An arginine juts from a helix in the middle of this site, offering a positive tip for hydrogen bonds and a long stem for nonpolar contact. It belongs to phosphoheptose isomerase from a Phycisphaerae bacterium, the target of a 64-residue helical minibinder.

Target sequence: MQSLLNAAIDDARNLLEQVRPLAPSLERLARTMLDCWQRRGKVMTCGNGGSCADAIHLAEELSIRFARDRRGLAAIALTDGGAITCAANDYGWERVFSRQVEALGNPGDVLIGFSTSGNSANVIAAVEAARRIGVTTCAFLGKDGGKLKGQADIELHVPHKLTHRVQEAHLLLYHTLCEWIDARVA

Starting binder: SRRVRRAIRHLRKNIGDLTPIGQKRAVARFAELLRSGNYPELLRQGREFATDEEEAADEAEDAA

Predicted complex (target, then binder):
Amino acid sequence: MQSLLNAAIDDARNLLEQVRPLAPSLERLARTMLDCWQRRGKVMTCGNGGSCADAIHLAEELSIRFARDRRGLAAIALTDGGAITCAANDYGWERVFSRQVEALGNPGDVLIGFSTSGNSANVIAAVEAARRIGVTTCAFLGKDGGKLKGQADIELHVPHKLTHRVQEAHLLLYHTLCEWIDARVA
Amino acid sequence: SRRVRRAIRHLRKNIGDLTPIGQKRAVARFAELLRSGNYPELLRQGREFATDEEEAADEAEDAA
């Protein structure tokens, strides 16, 4: 156990040094989200599996609370079970997020998609639908970035082969985003 | 005006933070705002492109 934990710590520390250059893109996302809320817009989040957990987590930390008492910020994860099962049954699995983006999205809203592979068909479809509507798009990516690489307006690419290492780095990035936002919202 | 030139400077300096697709979409939005004369909106979106350091410098300059 000790050698496994030490190796995980060393791998994670090395990866986290590699995300330092993402600061400008992370600030761009934060300022885009602030502008969105000033216009009474909303942030939508989506992802699969552990990236679904990231989508839910970010949305609740904006809409309810992060580290201090402040007003709720409009954010929703596209995780309603009825919406997902209906869309999967009637339109196919790749449509489960994009159908919700089409129904809920307005020009000037923000979509944040999490995909460690960059090849999740339902996240790709959501980004494409958001782009057609005039929703600003952000992708949190891992590995080689997959098909999603270069396809969102803002990209946070963590270049690591292990999904769980990527998701740890994504967590640090979106928690840093929440810290920045908390310092600027009354 | 000085404030419009400041907004365009922030866009030009910081647009590289976006992907190529994001850059194209941002340029198109700013060009339309200029063409339509919607300066209040252009100034607001220009502030979105400022960094924390640039925003602080702008506030200090305006207070002097």

That arginine is the target's R28. Nothing here has been assayed: the structures and all effects on binding are a model's predictions. Each round makes a substitution in the running best, initially the starting binder, and is judged against it.

What happens with R44→L, where the binder's third helix forms a salt bridge with target D35 but also lies against the like-charged target R39?

Result: The substitution is predicted to be harmful, and the model cannot place the binder reliably. Losing the salt bridge may cost more than relieving the repulsion gains.

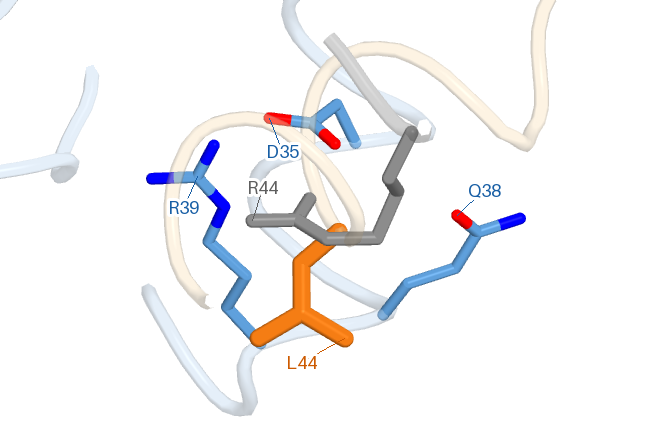
R44→L, laid onto the earlier design's pose near target D35, Q38 and R39, with the old side chain gray, the new one orange and target residues blue. Only one of the repeated predictions is pictured each time, with dashes for its possible hydrogen bonds; the discussion ignores those that don't recur across predictions.

How about R44→W, putting a broad aromatic ring where that arginine meets target D35 and R39?

Result: This variant is less likely to bind, by the model, and its placement is also uncertain. Neither hydrophobic replacement can pair with D35, which suggests that charge matters here in the starting design.

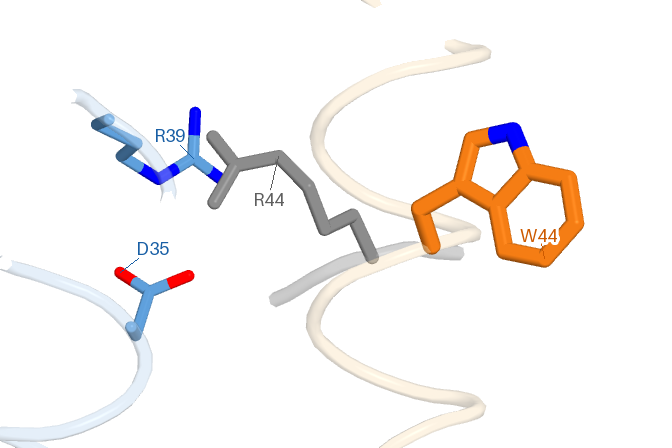
R44→W with target D35 and R39.

What does N14→W do in the first helix, where the asparagine only grazes target R28?

Result: The model predicts harm and finds no dependable binding arrangement. Tryptophan can stack against arginine, but here its bulk may crowd R28's other partners.

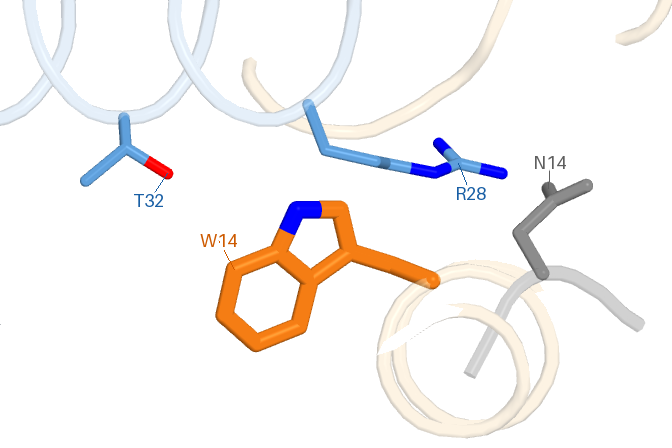
N14→W with target R28 and T32.

Does side-chain shape matter in I21→L, near the start of the second helix, where isoleucine rests against target R131 and Q151?

Result: The swap is predicted to be harmless, with no real gain. Leucine keeps both contacts, as might be expected of a similarly sized nonpolar group, though hydrogen bonds from binder F49 and D52 drop away elsewhere. The running best stays.

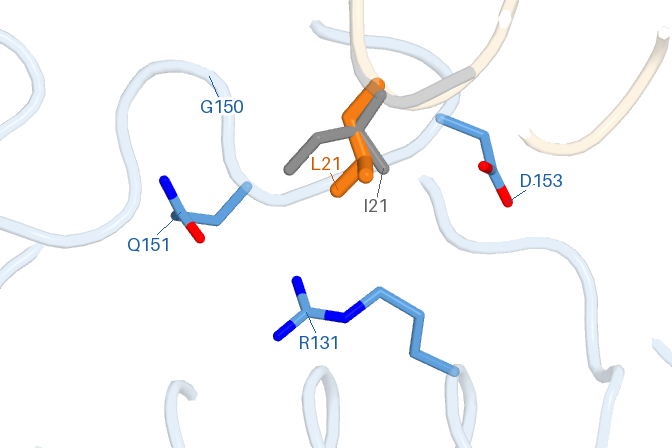
I21→L with target R131, G150, Q151 and D153.

What follows from E41→Q, which neutralizes a third-helix glutamate paired with target R39?

Result: The variant is about as likely to bind, by the model, and is not kept. Glutamine hardly reaches R39, so this salt bridge seems dispensable, perhaps because water competes for it.

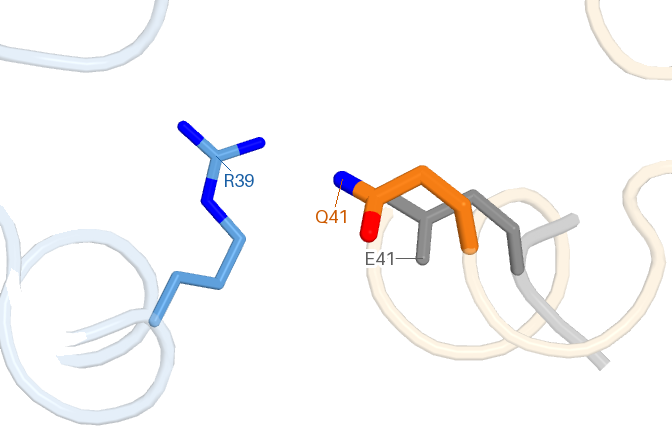
E41→Q with target R39.

What about V27→R, at a second-helix position with no lasting target contact?

Result: It is predicted to be helpful and enters the running best. The arginine makes no lasting contact either, but the interface shifts. Binder A50 gains a backbone hydrogen bond to target R28, and binder R44 and E41 draw closer to target D35. Binder E48 stops leaning on D35, and F49 on R28. The effect is presumably indirect, and the contacts do not settle its cause.

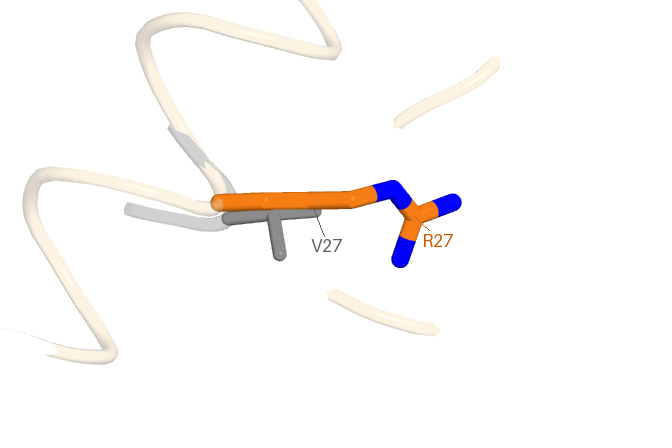
V27→R, with no target residue close enough to be drawn.

How does F49→R fare at the end of the third helix, where the phenylalanine's backbone hydrogen-bonds to target R28?

Result: Binding is far less likely, by the model, and no reliable complex emerges. Arginine could offer the same backbone bond, so the side chain is the suspect: it may repel R28 or remove a ring that supports the binder's fold.

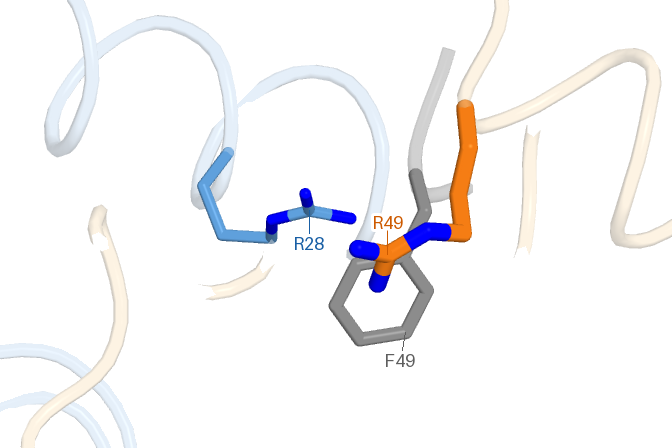
F49→R with target R28.

What if I21→K puts a charge on the residue now resting against target Q151?

Result: This is predicted to be very harmful, leaving the binder's position unresolved. A positive group near target R131 is probably unwelcome, as is the loss of a compact nonpolar surface.

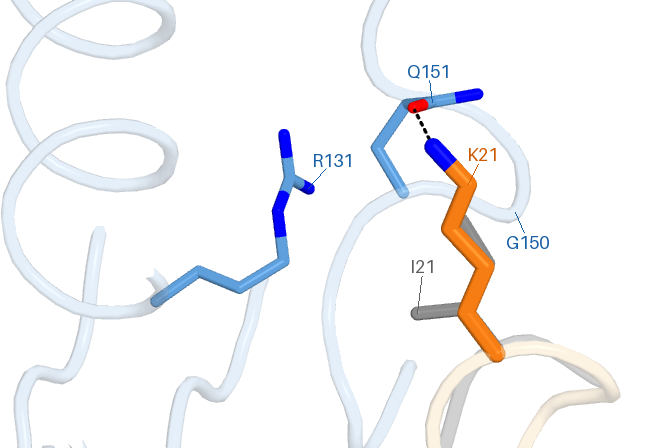
I21→K with target R131, G150 and Q151.

What comes of E48→D? This third-helix glutamate touches and hydrogen-bonds to target T32, bonds through its backbone to target R28, and sits near the like-charged target D35.

Result: The shorter acid makes binding less likely, by the model. It keeps the backbone bond but loses T32 and lies against D35, while binder A50 loses its bond to R28. Aspartate appears to retain the repulsion without the compensating contact.

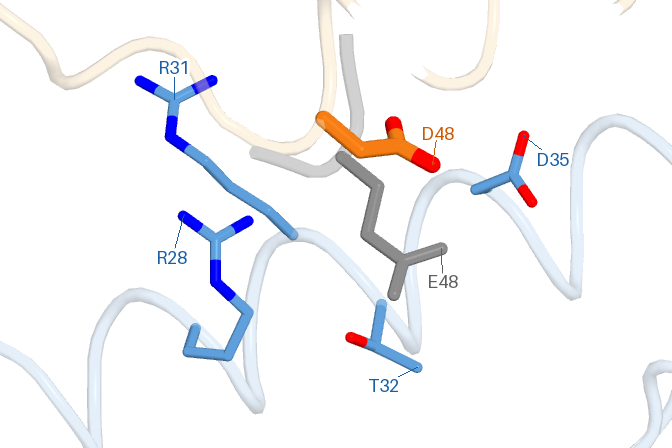
E48→D with target R28, R31, T32 and D35.

What is the effect of L18→A, in the loop after the first helix, where leucine nestles against target R28 and I154?

Result: The predicted harm is large, with no trustworthy placement. A methyl group probably cannot fill the space between the arginine's stem and the isoleucine.

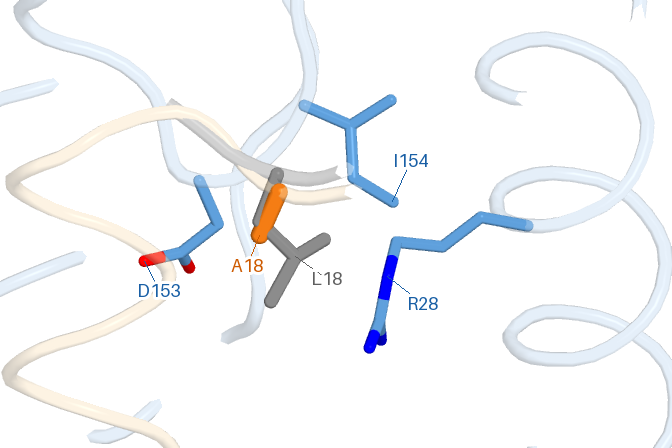
L18→A with target R28, D153 and I154.

How does I21→N compare, setting a neutral polar group where isoleucine meets target Q151?

Result: It too is far less likely to bind, by the model, which cannot settle on an arrangement. Since asparagine is uncharged, the feature separating it and lysine from leucine seems to be polarity.

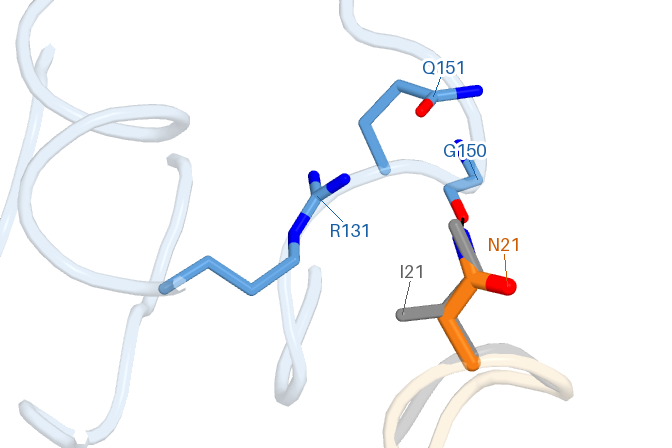
I21→N with target R131, G150 and Q151.

What does D52→N change in the fourth helix? The aspartate forms salt bridges with target R31 and R184 and a hydrogen bond with target W180, while its backbone bonds to the like-charged target E27.

Result: The amide is predicted to be harmful. Of that network it retains only a hydrogen bond to R31, and binder A50 again lets go of R28. A full negative charge appears to suit this arginine-rich patch despite E27.

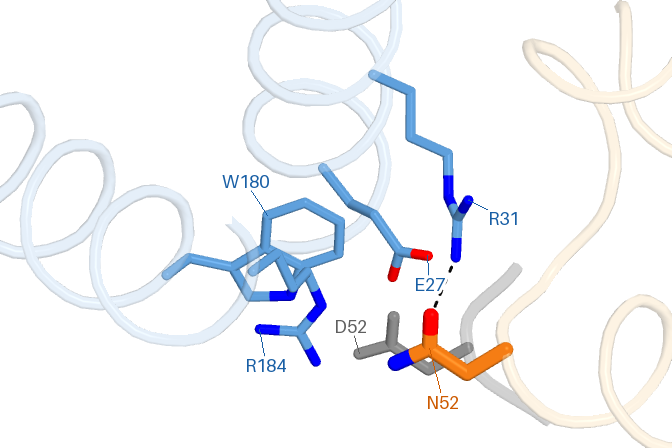
D52→N with target E27, R31, W180 and R184.

What happens with E48→I, which puts a branched hydrocarbon in place of the acid bonded to target T32 and close to target D35?

Result: This variant is far more likely to bind, by the model, and becomes the running best. Isoleucine keeps the backbone bond to target R28 and lies against both T32 and D35, while binder R44 stops pressing on D35. Unlike aspartate, it removes the like-charge pairing and still covers T32, which plausibly outweighs the lost side-chain hydrogen bond.

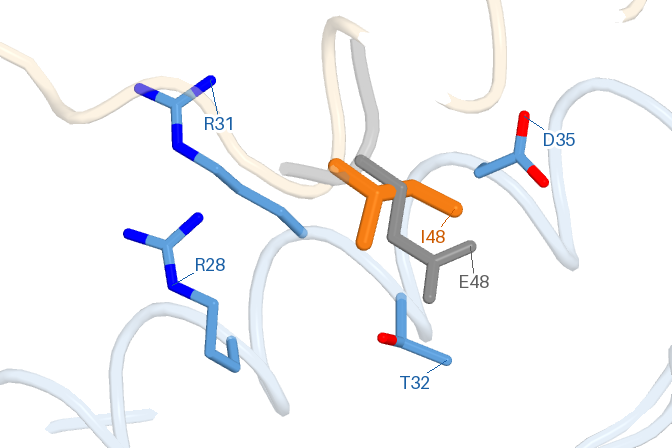
E48→I with target R28, R31, T32 and D35.

How does the loop respond to L18→M, a more flexible chain where leucine touches target R28 and I154?

Result: The change is predicted to be harmless but no improvement, so leucine stays. Methionine holds I154 and trades R28 for target D153, while binder R47 loses a backbone bond to target R31. Set beside alanine, this suggests that nonpolar bulk matters more than exact shape.

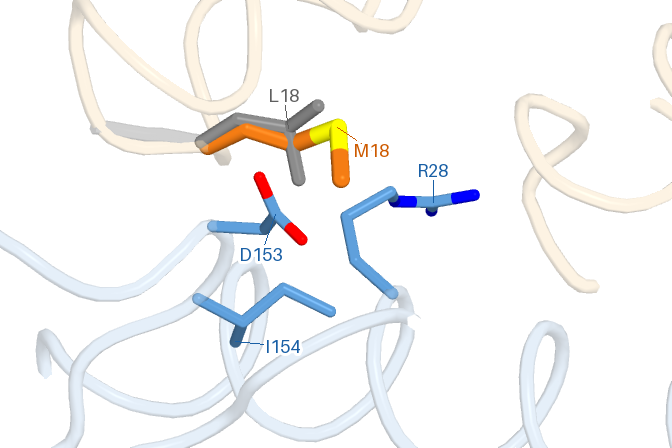
L18→M with target R28, D153 and I154.

What about I21→P, a rigid ring in place of the isoleucine against target Q151?

Result: Predicted binding is essentially unchanged, and the running best stands. Proline touches target G150 instead, and binder R25 loses its hydrogen bond to the backbone of target V135. Proline is nonpolar and often fits a helix's first turn, which may explain the tolerance.

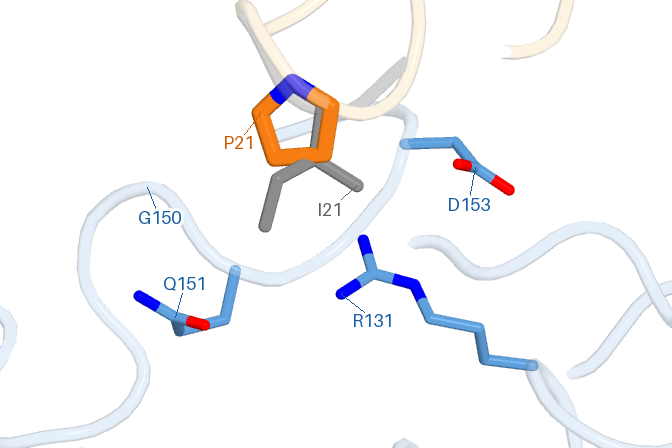
I21→P with target R131, G150, Q151 and D153.

What does T19→M do? This loop threonine hydrogen-bonds to the backbone of target A152 and D153, rests on D153, and also pairs with it backbone to backbone.

Result: The model predicts severe harm and cannot locate the binder with confidence. Methionine lacks the hydroxyl and is probably too long for such a close approach to the target's main chain.

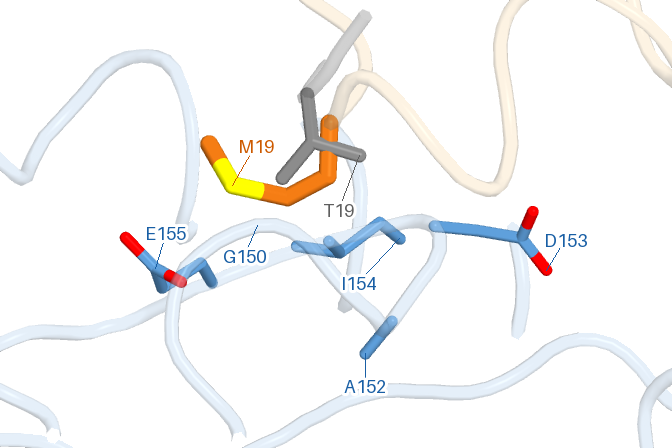
T19→M, laid onto the earlier design's pose near target G150, A152, D153, I154 and E155.

Does it matter if K13→E reverses a first-helix charge that has no persistent target contact?

Result: The reversal is predicted to be harmless, without benefit, and is not carried forward. Glutamate also stays clear of the target, a likely reason for the indifference, although binder I48 gains contact with target R31.

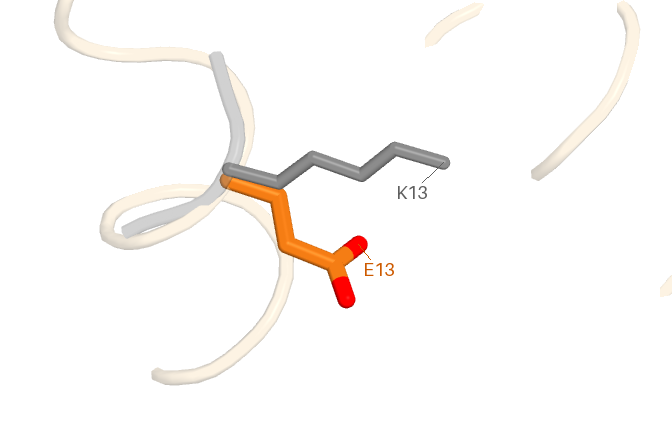
K13→E, with no target residue close enough to be drawn.

What follows from Q45→Y, where a third-helix glutamine just brushes target D35 and R39?

Result: Tyrosine is predicted to be helpful and joins the running best. It makes no consistent target contact, so the interface does not explain the gain.

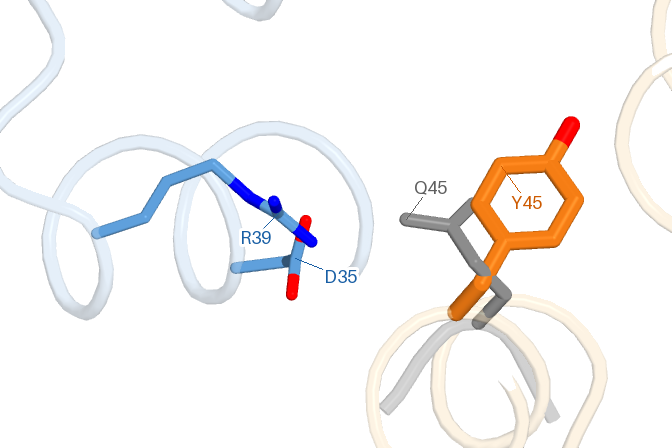
Q45→Y with target D35 and R39.

The best design overall carries V27→R + Q45→Y + E48→I. By the model, it is far more likely to bind than the starting binder, and its interface is predicted with confidence.

Final binder: SRRVRRAIRHLRKNIGDLTPIGQKRARARFAELLRSGNYPELLRYGRIFATDEEEAADEAEDAA

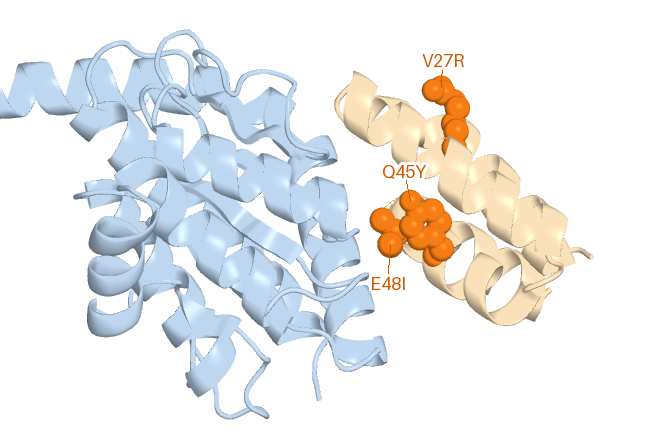
The whole final complex, with the target pale blue, the binder pale orange and the side chains that differ from the start as orange spheres.

So what does this target want? The predictions favor surrounding its R28 with a salt bridge from binder D17, backbone bonds from binder positions 48 to 50, and a sizeable nonpolar residue at binder 18, leucine or methionine, that reaches target I154. They favor threonine at binder 19 against the backbone of target A152 and D153, and a nonpolar residue at binder 21 near target G150 and Q151. Binder 48 does best with isoleucine over target T32 and D35, and binder 52 with an acid facing target R31, W180 and R184. Binder R27 and Y45 are favored too, though neither holds a steady target contact.

The predictions disfavor shrinking binder 18 to alanine, and placing methionine at 19, polar groups at 21, an acid at 48, arginine at 49, an amide at 52 or tryptophan at 14. They also favor keeping binder R44 over leucine or tryptophan, although that was tested only in the starting design, and its salt bridge to target D35 is absent from the final complex.